Antibody Fv design against an alphaproteobacterial response regulator

The target was a response regulator transcription factor from Alphaproteobacteria, possibly a single domain of it: MPALDAIAALFGLTAAERRVAGHVAAGLTRKEIAAAGGVSDGTVKSQLATIFDKTGTGDQRELELLMRELSPPLRSS

The starting antibody Fv was: VH: QVQLQESGPGLVAPSQSLSITCTVSGFSLTFAVINWVRQPPGKGLEWLGMILNSRQTSYNSALKSRLSISKDNSKSQVFLKMNSLHTDDTARYYCARTPSTGLDYWGQGTTLTVSS VL: DIVLTQSPASLSASVGETVTITCRASGNLNKLVAWYQQKQGKSPQLLVYYGSNLADGVPSRFSGSGSGTQYSLKINSLQPEDFGSYYCQHLQNAKLTFGGGTKLEIK

Here is the predicted structure of the unmutated complex.
């Protein structure tokens, strides 16, 4: 996923934060993310806060807009 | 149409400061990441730094003490400032956009000559 | 900081030949590699991003490949318009680095 990898490369996301960002982009709830990672809801909440802080976004919608702006068109030549 | 265009002074004396403006169109700076790259005559590309959507900046470690990048989202402009110029700073200066892990659109560049 | 070593520095080849340009690094690049073509007097143009994805409009005779510390750009069946300079690039943790470049000249 080039957009997710671009965000991780630009903003210094950890592997765990990259996975959480990917789950958010896939529409998972905080509880679903916690279950998938085997961690508490509070841990995911902290990870999301860190992701938004690192990326300069305020919420999931802004993160999705940033990911769209960092994605090249997926058109074949 | 995505466009970037650099505008600078052309000729500057040693020890002075450089200011170059990158004007963009066809996309919003609010969500964009912009890089500055230079190329001395007959030489390769050298990354100078970037400004992220958040206005956070990252610089080439060797040049960090002399560089400042800022932007004005409402004017669609990104600014490069470089202090304490010397003749080795003679180069073509480019701004370029980072969508994925590459720089997909580049300006034409503007030439800076540092000469006494 | 990652250092990129690009080889060869210059290369002569004929139209119709296949050439390969290599980019090596001191550490794992994790496919965060792009390639650029620069014709004399022009701005660089993106060819490949994320190791192997062709940028829009790039002919299929160009291909990127690699893993770990070594990435390559291959140009099949060279055309007259392919002569110029080529650069690899890496981006990680908001740090961007270019390789030293390869001049591709007509034999």
């Amino acid at each position: 996923m080039p957009a997710l990898d671009a965000i991780a490369a630009l903003f210094g996301l950890t592997a765990a934060e990259r996975r959480v960002a990917g789950h958010v982009a896939a529409g998972l709830t905080r509880k679903e993310i916690a279950a998938a990672g085997g961690v508490s809801d509070g841990t995911v909440k902290s990870q999301l806060a860190t992701i938004f802080d690192k990326t300069g976004t305020g919420d999931q919608r802004e993160l999705e807009l940033l990911m769209r702006e960092l994605s090249p068109p997926l058109r074949s030549s | 149409q995505v466009q970037l265009q650099e505008s600078g002074p052309g000729l500057v004396a040693p020890s002075q400061s450089l200011s170059i403006t990158c004007t963009v169109s066809g996309f919003s700076l609010t969500f964009a990441v912009i890089n500055w790259v230079r190329q001395p005559p007959g030489k390769g590309l050298e990354w100078l730094g970037m400004i992220l959507n958040s206005r956070q900046t990252s610089y080439n470690s060797a040049l960090k003490s002399r560089l400042s990048i800022s932007k004005d989202n409402s004017k669609s402009q990104v600014f490069l400032k470089m202090n304490s110029l010397h003749t080795d700073d003679t180069a073509r200066y480019y701004c370029a956009r980072t969508p994925s892990t590459g720089l997909d659109y580049w300006g034409q560049g503007t030439t800076l000559t540092v000469s006494s | 900081d990652i250092v990129l070593t690009q080889s060869p520095a210059s290369l002569s080849a004929s139209v119709g030949e296949t050439v390969t340009i290599t980019c090596r690094a001191s550490g794992n690049l994790n496919k965060l590699v792009a390639w650029y073509q620069q014709k004399q007097g022009k701005s660089p143009q993106l060819l490949v991003y994320y190791g192997s994805n062709l940028a829009d409009g790039v002919p299929s005779r160009f291909s990127g490949s690699g893993s770990g510390t070594q990435y390559s750009l291959k140009i099949n069946s060279l055309q007259p318009e392919d002569f110029g300079s080529y650069y690899c690039q890496h981006l990680q943790n908001a740090k961007l680095t270019f390789g030293g470049g390869t001049k591709l000249e007509i034999k």

H: and L: mark the binder's heavy and light chains, numbered sequentially along each, and target residues carry no prefix. All structures and binding outcomes here came from computation, not experiment.

The site was largely helical and hydrophobic. In the starting model, H:V33, H:M50 and L:L91 surrounded L10, H:L52 met F11, and H:F31 lay across L65, L66 and E69. CDR-H3 covered A6, L70 and P72, while the light chain hydrogen-bonded to D5 and the backbone of A9.

Introduced into the binder, H:V33M/L:N93L compromised predicted affinity. Methionine in CDR-H1 reached beyond L10 to F11 and L70, and leucine in CDR-L3 kept the backbone bond to A9. However, H:L52 lost F11 and L:A94 lost its own bond to A9, suggesting that the new packing displaced useful neighbors.

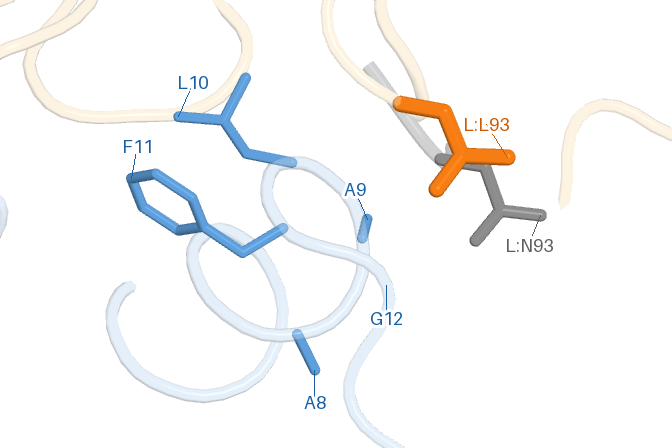
L:N93L beside target A9, L10 and F11, with the old side chain gray, the new one orange and target residues blue. In every panel, a dashed line is a polar contact in that particular model; the text goes by what most predictions agree on, which may be fewer bonds.

Relative to the parent sequence, H:F31I/H:S100R made a far poorer predicted binder. H:F31 had supplied broad aromatic packing, and H:S100 in CDR-H3 had sat against P72, bonded to the backbone of L70. The candidate could not be placed reliably on the target, so no new contacts could explain the drop.

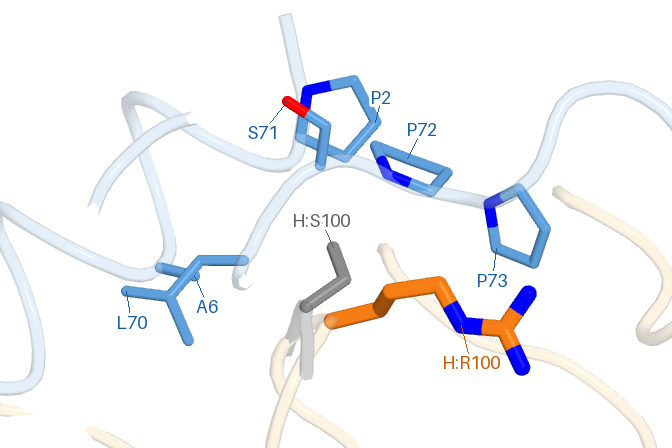
H:S100R with target A6, L70 and P72.

In a word, the prediction for H:F31V/L:L54V/L:A94V was worse. H:V31 kept E69 but no longer reached L65 or L66, and L:V94 traded the backbone bond to A9 for contact with F11. Position L:54 stayed clear of the target. The lost aromatic coverage was a plausible cost, though it was not tested alone.

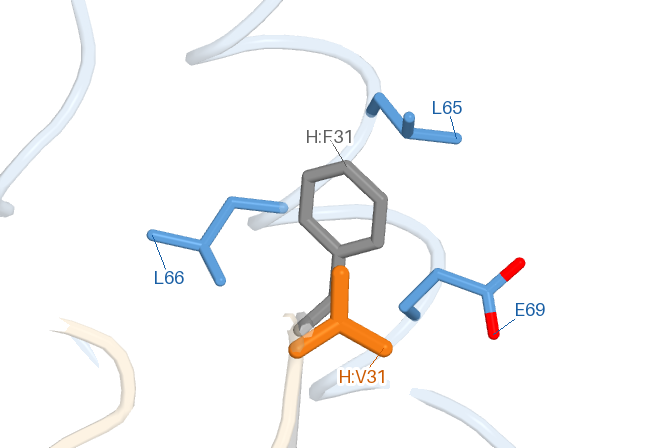
H:F31V with target L65, L66 and E69.

Were the binder to take on L:D56G/L:L91M, little change in binding would be expected. Methionine packed on L10 as leucine had. In CDR-L2, glycine replaced an aspartate that grazed R75 and S76, and formed a backbone bond with L74. Meanwhile H:V33 lost L10, and the L:A94 bond shifted from A9 to L10.

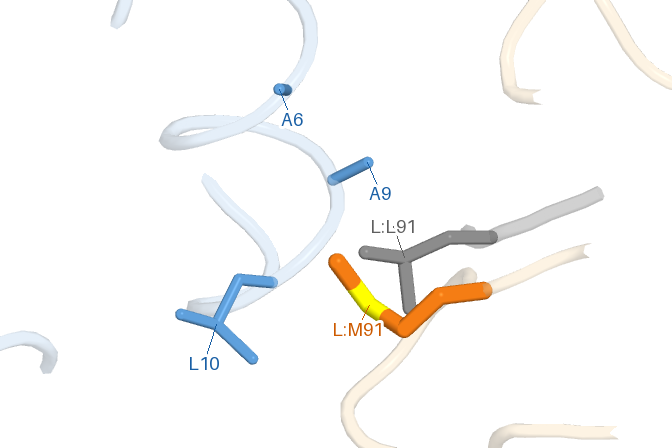
L:L91M with target A6, A9 and L10.

Benchmarked against the parent sequence, H:S100K/L:L91S ranked far lower for predicted binding, and again no trustworthy complex emerged. A second long, positive side chain at H:100 may have fitted poorly beside L70 and P72, but removing the leucine that covered L10 could also have been responsible.

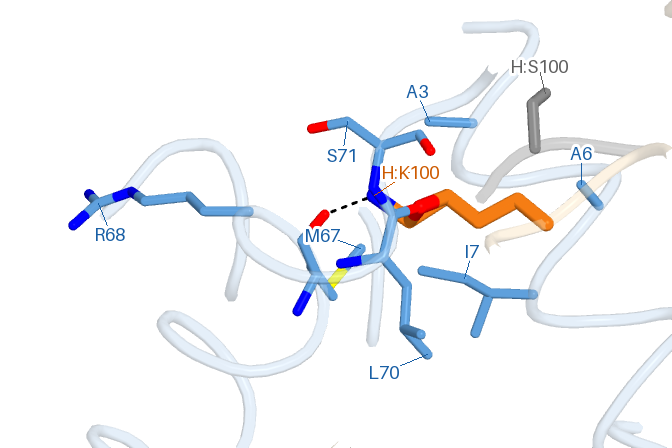
H:S100K with target A6, L70 and S71.

With H:N53D/H:D104Y introduced, predicted affinity improved. Aspartate in CDR-H2 stayed on L66 but, lacking asparagine's donor group, lost the bond to the T55 backbone. Tyrosine gave the previously idle H:104 a contact with P73, a favorable pairing of aromatic and proline rings. H:R97 also gained a salt bridge to E69 and H:V33 reached L70, although H:T101 left A6. These gains apparently outweighed the losses, and the candidate became the parent sequence.

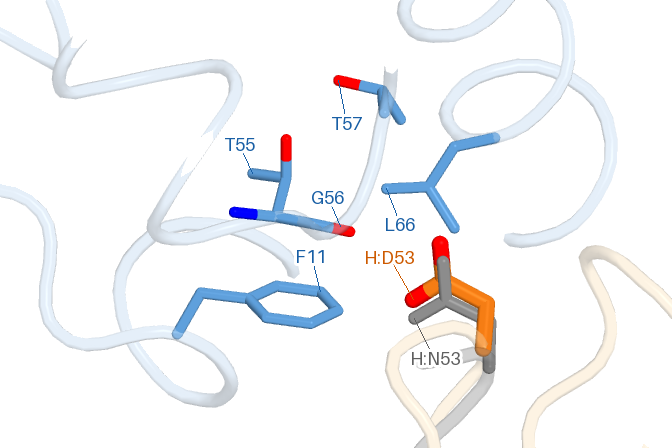
H:N53D with target F11, T55 and L66.

Next to this new parent, H:S54K/L:Y50L was modelled as a poorer binder. Lysine packed on G56, which serine had only brushed. Leucine in CDR-L2 still covered P2 and D5 but had no hydroxyl to bond with D5. Other light-chain contacts with D5, A9 and L10 fell away, and the cost could not be assigned to either substitution.

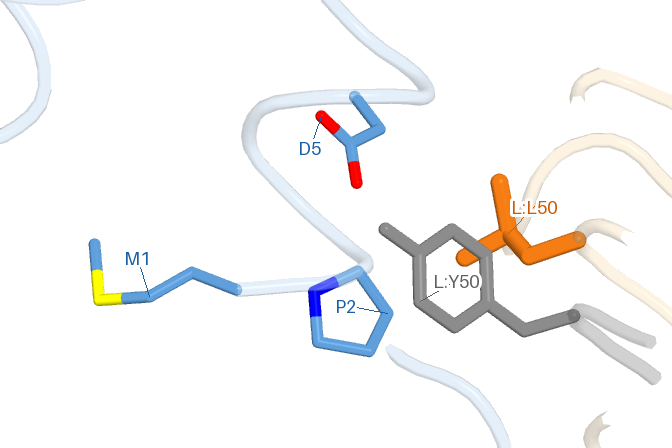
L:Y50L with target M1, P2 and D5.

The computed verdict on H:D53Y/L:Y49W was worse. Tyrosine retained L66 and bonded to the backbone of T55 and G56, while the framework tryptophan added P2 to its contact with P72. Only the H:V33 contact with L70 was lost, so the contacts did not readily explain the decline.

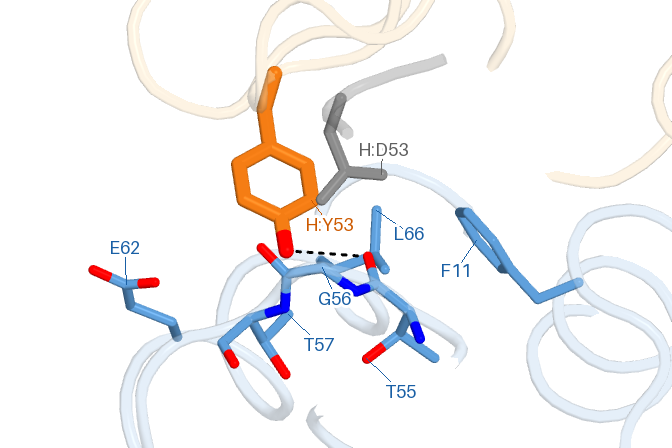
H:D53Y with target T55, G56 and L66.

Adopting H:V33L/H:Y105S/L:D56G would bring a predicted loss of binding. Leucine touched L10 as well as L70, but H:S105 gave up a marginal contact with P73 and L:G56 largely withdrew from R75. Both enlargements of H:V33 had now accompanied a decline, hinting at limited room there.

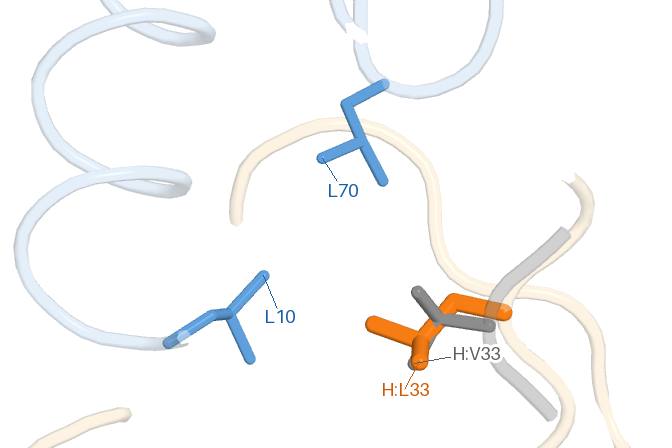
H:V33L with target L10 and L70.

H:D53F/L:Y50F ranked far below the parent sequence for predicted binding. H:F53 added T57 to its packing on L66, and L:F50 added A6 but lost the hydrogen bond to D5. H:V33 left L70, and the light-chain contacts around A9 rearranged. As with tyrosine, a ring at H:53 made more contacts without a better result, though the size of the drop remained unexplained.

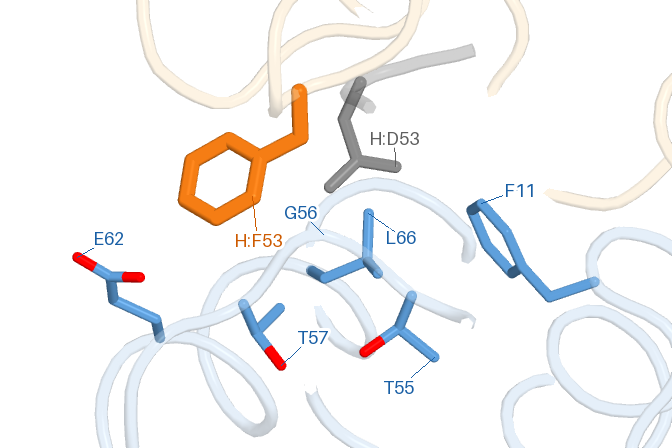
H:D53F with target T55, T57 and L66.

Introducing H:D53N/H:S100D roughly conserved predicted affinity. The restored asparagine bonded to the T55 backbone again and touched F11 as well as L66. Where serine had only skimmed the target in this parent, aspartate packed on P2 and P72 and bonded to the backbone of A3 and L70. A short acidic residue therefore seemed tolerable at H:100, but the candidate was not kept.

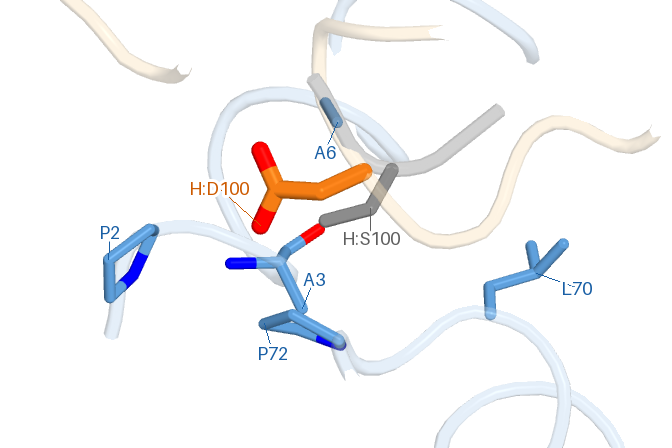
H:S100D with target P2, A3, L70 and P72.

Relative to the parent sequence, H:D53N/H:P99L/L:Y50L made a far better predicted binder. Proline at H:99 had touched only L70, whereas leucine spread over L70, S71 and P72. H:N53 recovered its T55 bond, and L:L50 again covered P2 and D5 without a hydrogen bond. H:S100 and L:Y49 gained P2 and L:L54 gained R75, while some packing on D5, A9 and L70 disappeared elsewhere. Since the other two substitutions had appeared in neutral or weaker candidates, H:P99L was the likeliest contributor, though it was never isolated. All three were carried forward.

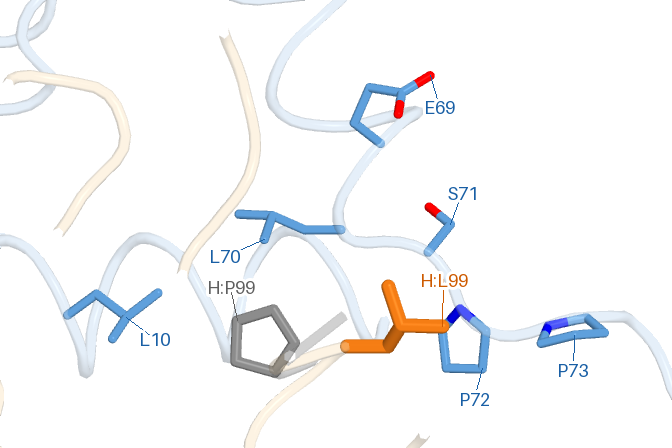
H:P99L with target L70, S71 and P72.

For H:S54K/H:S100A, the prediction in a word was better. Alanine lost P2 but kept P72 and the L70 bond, which needed only the main chain. Lysine, replacing a serine that grazed G56, made no lasting contact. Nearby, H:N53 left L66, while H:Q56 gained packing on F11 and a bond to the backbone of target K54, so the benefit may have come indirectly through CDR-H2. This became the parent sequence.

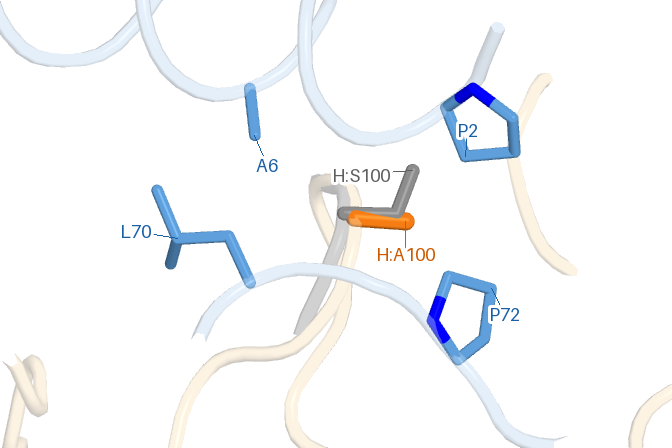
H:S100A with target P2, L70 and P72.

Taking on H:S28N/H:L99I would leave predicted binding about the same. Asparagine in CDR-H1 turned a glancing contact with E69 into packing and a main-chain hydrogen bond, and isoleucine covered L70 and P72 like leucine, adding S71. Neighbors gained contact with L70 but lost it with P72 and R75, an apparently even trade. The parent was retained.

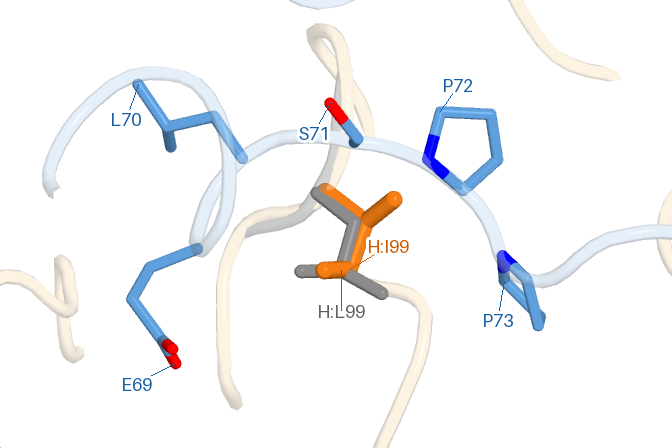
H:L99I with target E69, L70 and P72.

Benchmarked against that parent, H:R97S/H:Y105V/L:L32Y ranked lower for predicted binding. Tyrosine in CDR-L1 packed on D5 and A9, which leucine had scarcely reached, and bonded to R18. However, H:S97 lost both the salt bridge and the hydrogen bond to E69, and H:V105 lost the faint P73 contact. Removing the arginine was the most plausible cost.

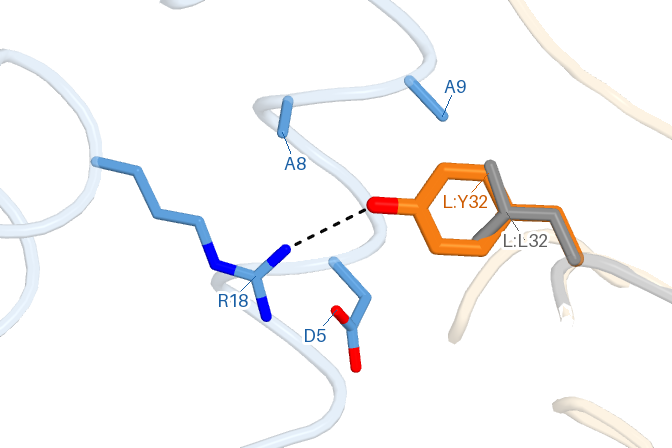
L:L32Y with target D5, A9 and R18.

The best design overall carried H:S54K/H:P99L/H:S100A/H:D104Y/L:Y50L, with H:N53 restored. Its interface was modelled confidently, and its predicted binding was far better than at the start: VH: QVQLQESGPGLVAPSQSLSITCTVSGFSLTFAVINWVRQPPGKGLEWLGMILNKRQTSYNSALKSRLSISKDNSKSQVFLKMNSLHTDDTARYYCARTLATGLYYWGQGTTLTVSS VL: DIVLTQSPASLSASVGETVTITCRASGNLNKLVAWYQQKQGKSPQLLVYLGSNLADGVPSRFSGSGSGTQYSLKINSLQPEDFGSYYCQHLQNAKLTFGGGTKLEIK

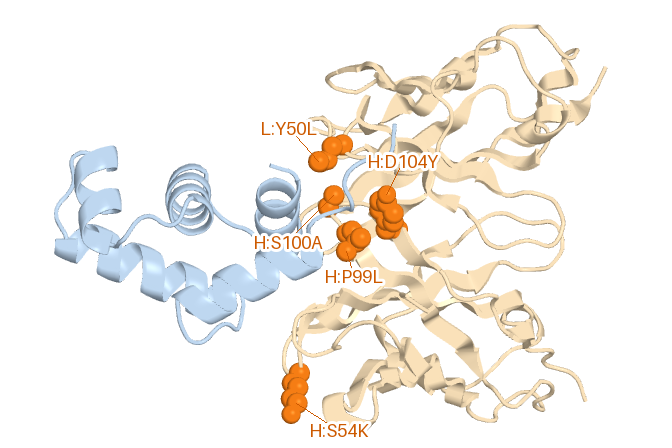
The final complex, with the target pale blue, the binder pale orange and side chains that differ from the start as orange spheres.

The predictions favored hydrophobic coverage of two neighboring patches. Around L10 and F11, this came from H:V33, H:M50, H:L52 and leucine or methionine at L:91. Along L70 to P73, it came from leucine or isoleucine at H:99, a small residue at H:100 and tyrosine at H:104. They also favored keeping phenylalanine at H:31 over L65 and L66, arginine at H:97 opposite E69, and backbone bonds to A9 and L70. Asparagine or aspartate suited H:53, and leucine could serve at L:50 without bonding to D5. Although every substitution was tested in combination, the predictions argued against long basic residues at H:100, aromatics at H:53, larger residues at H:33, and shrinking H:F31, L:L91 or H:R97.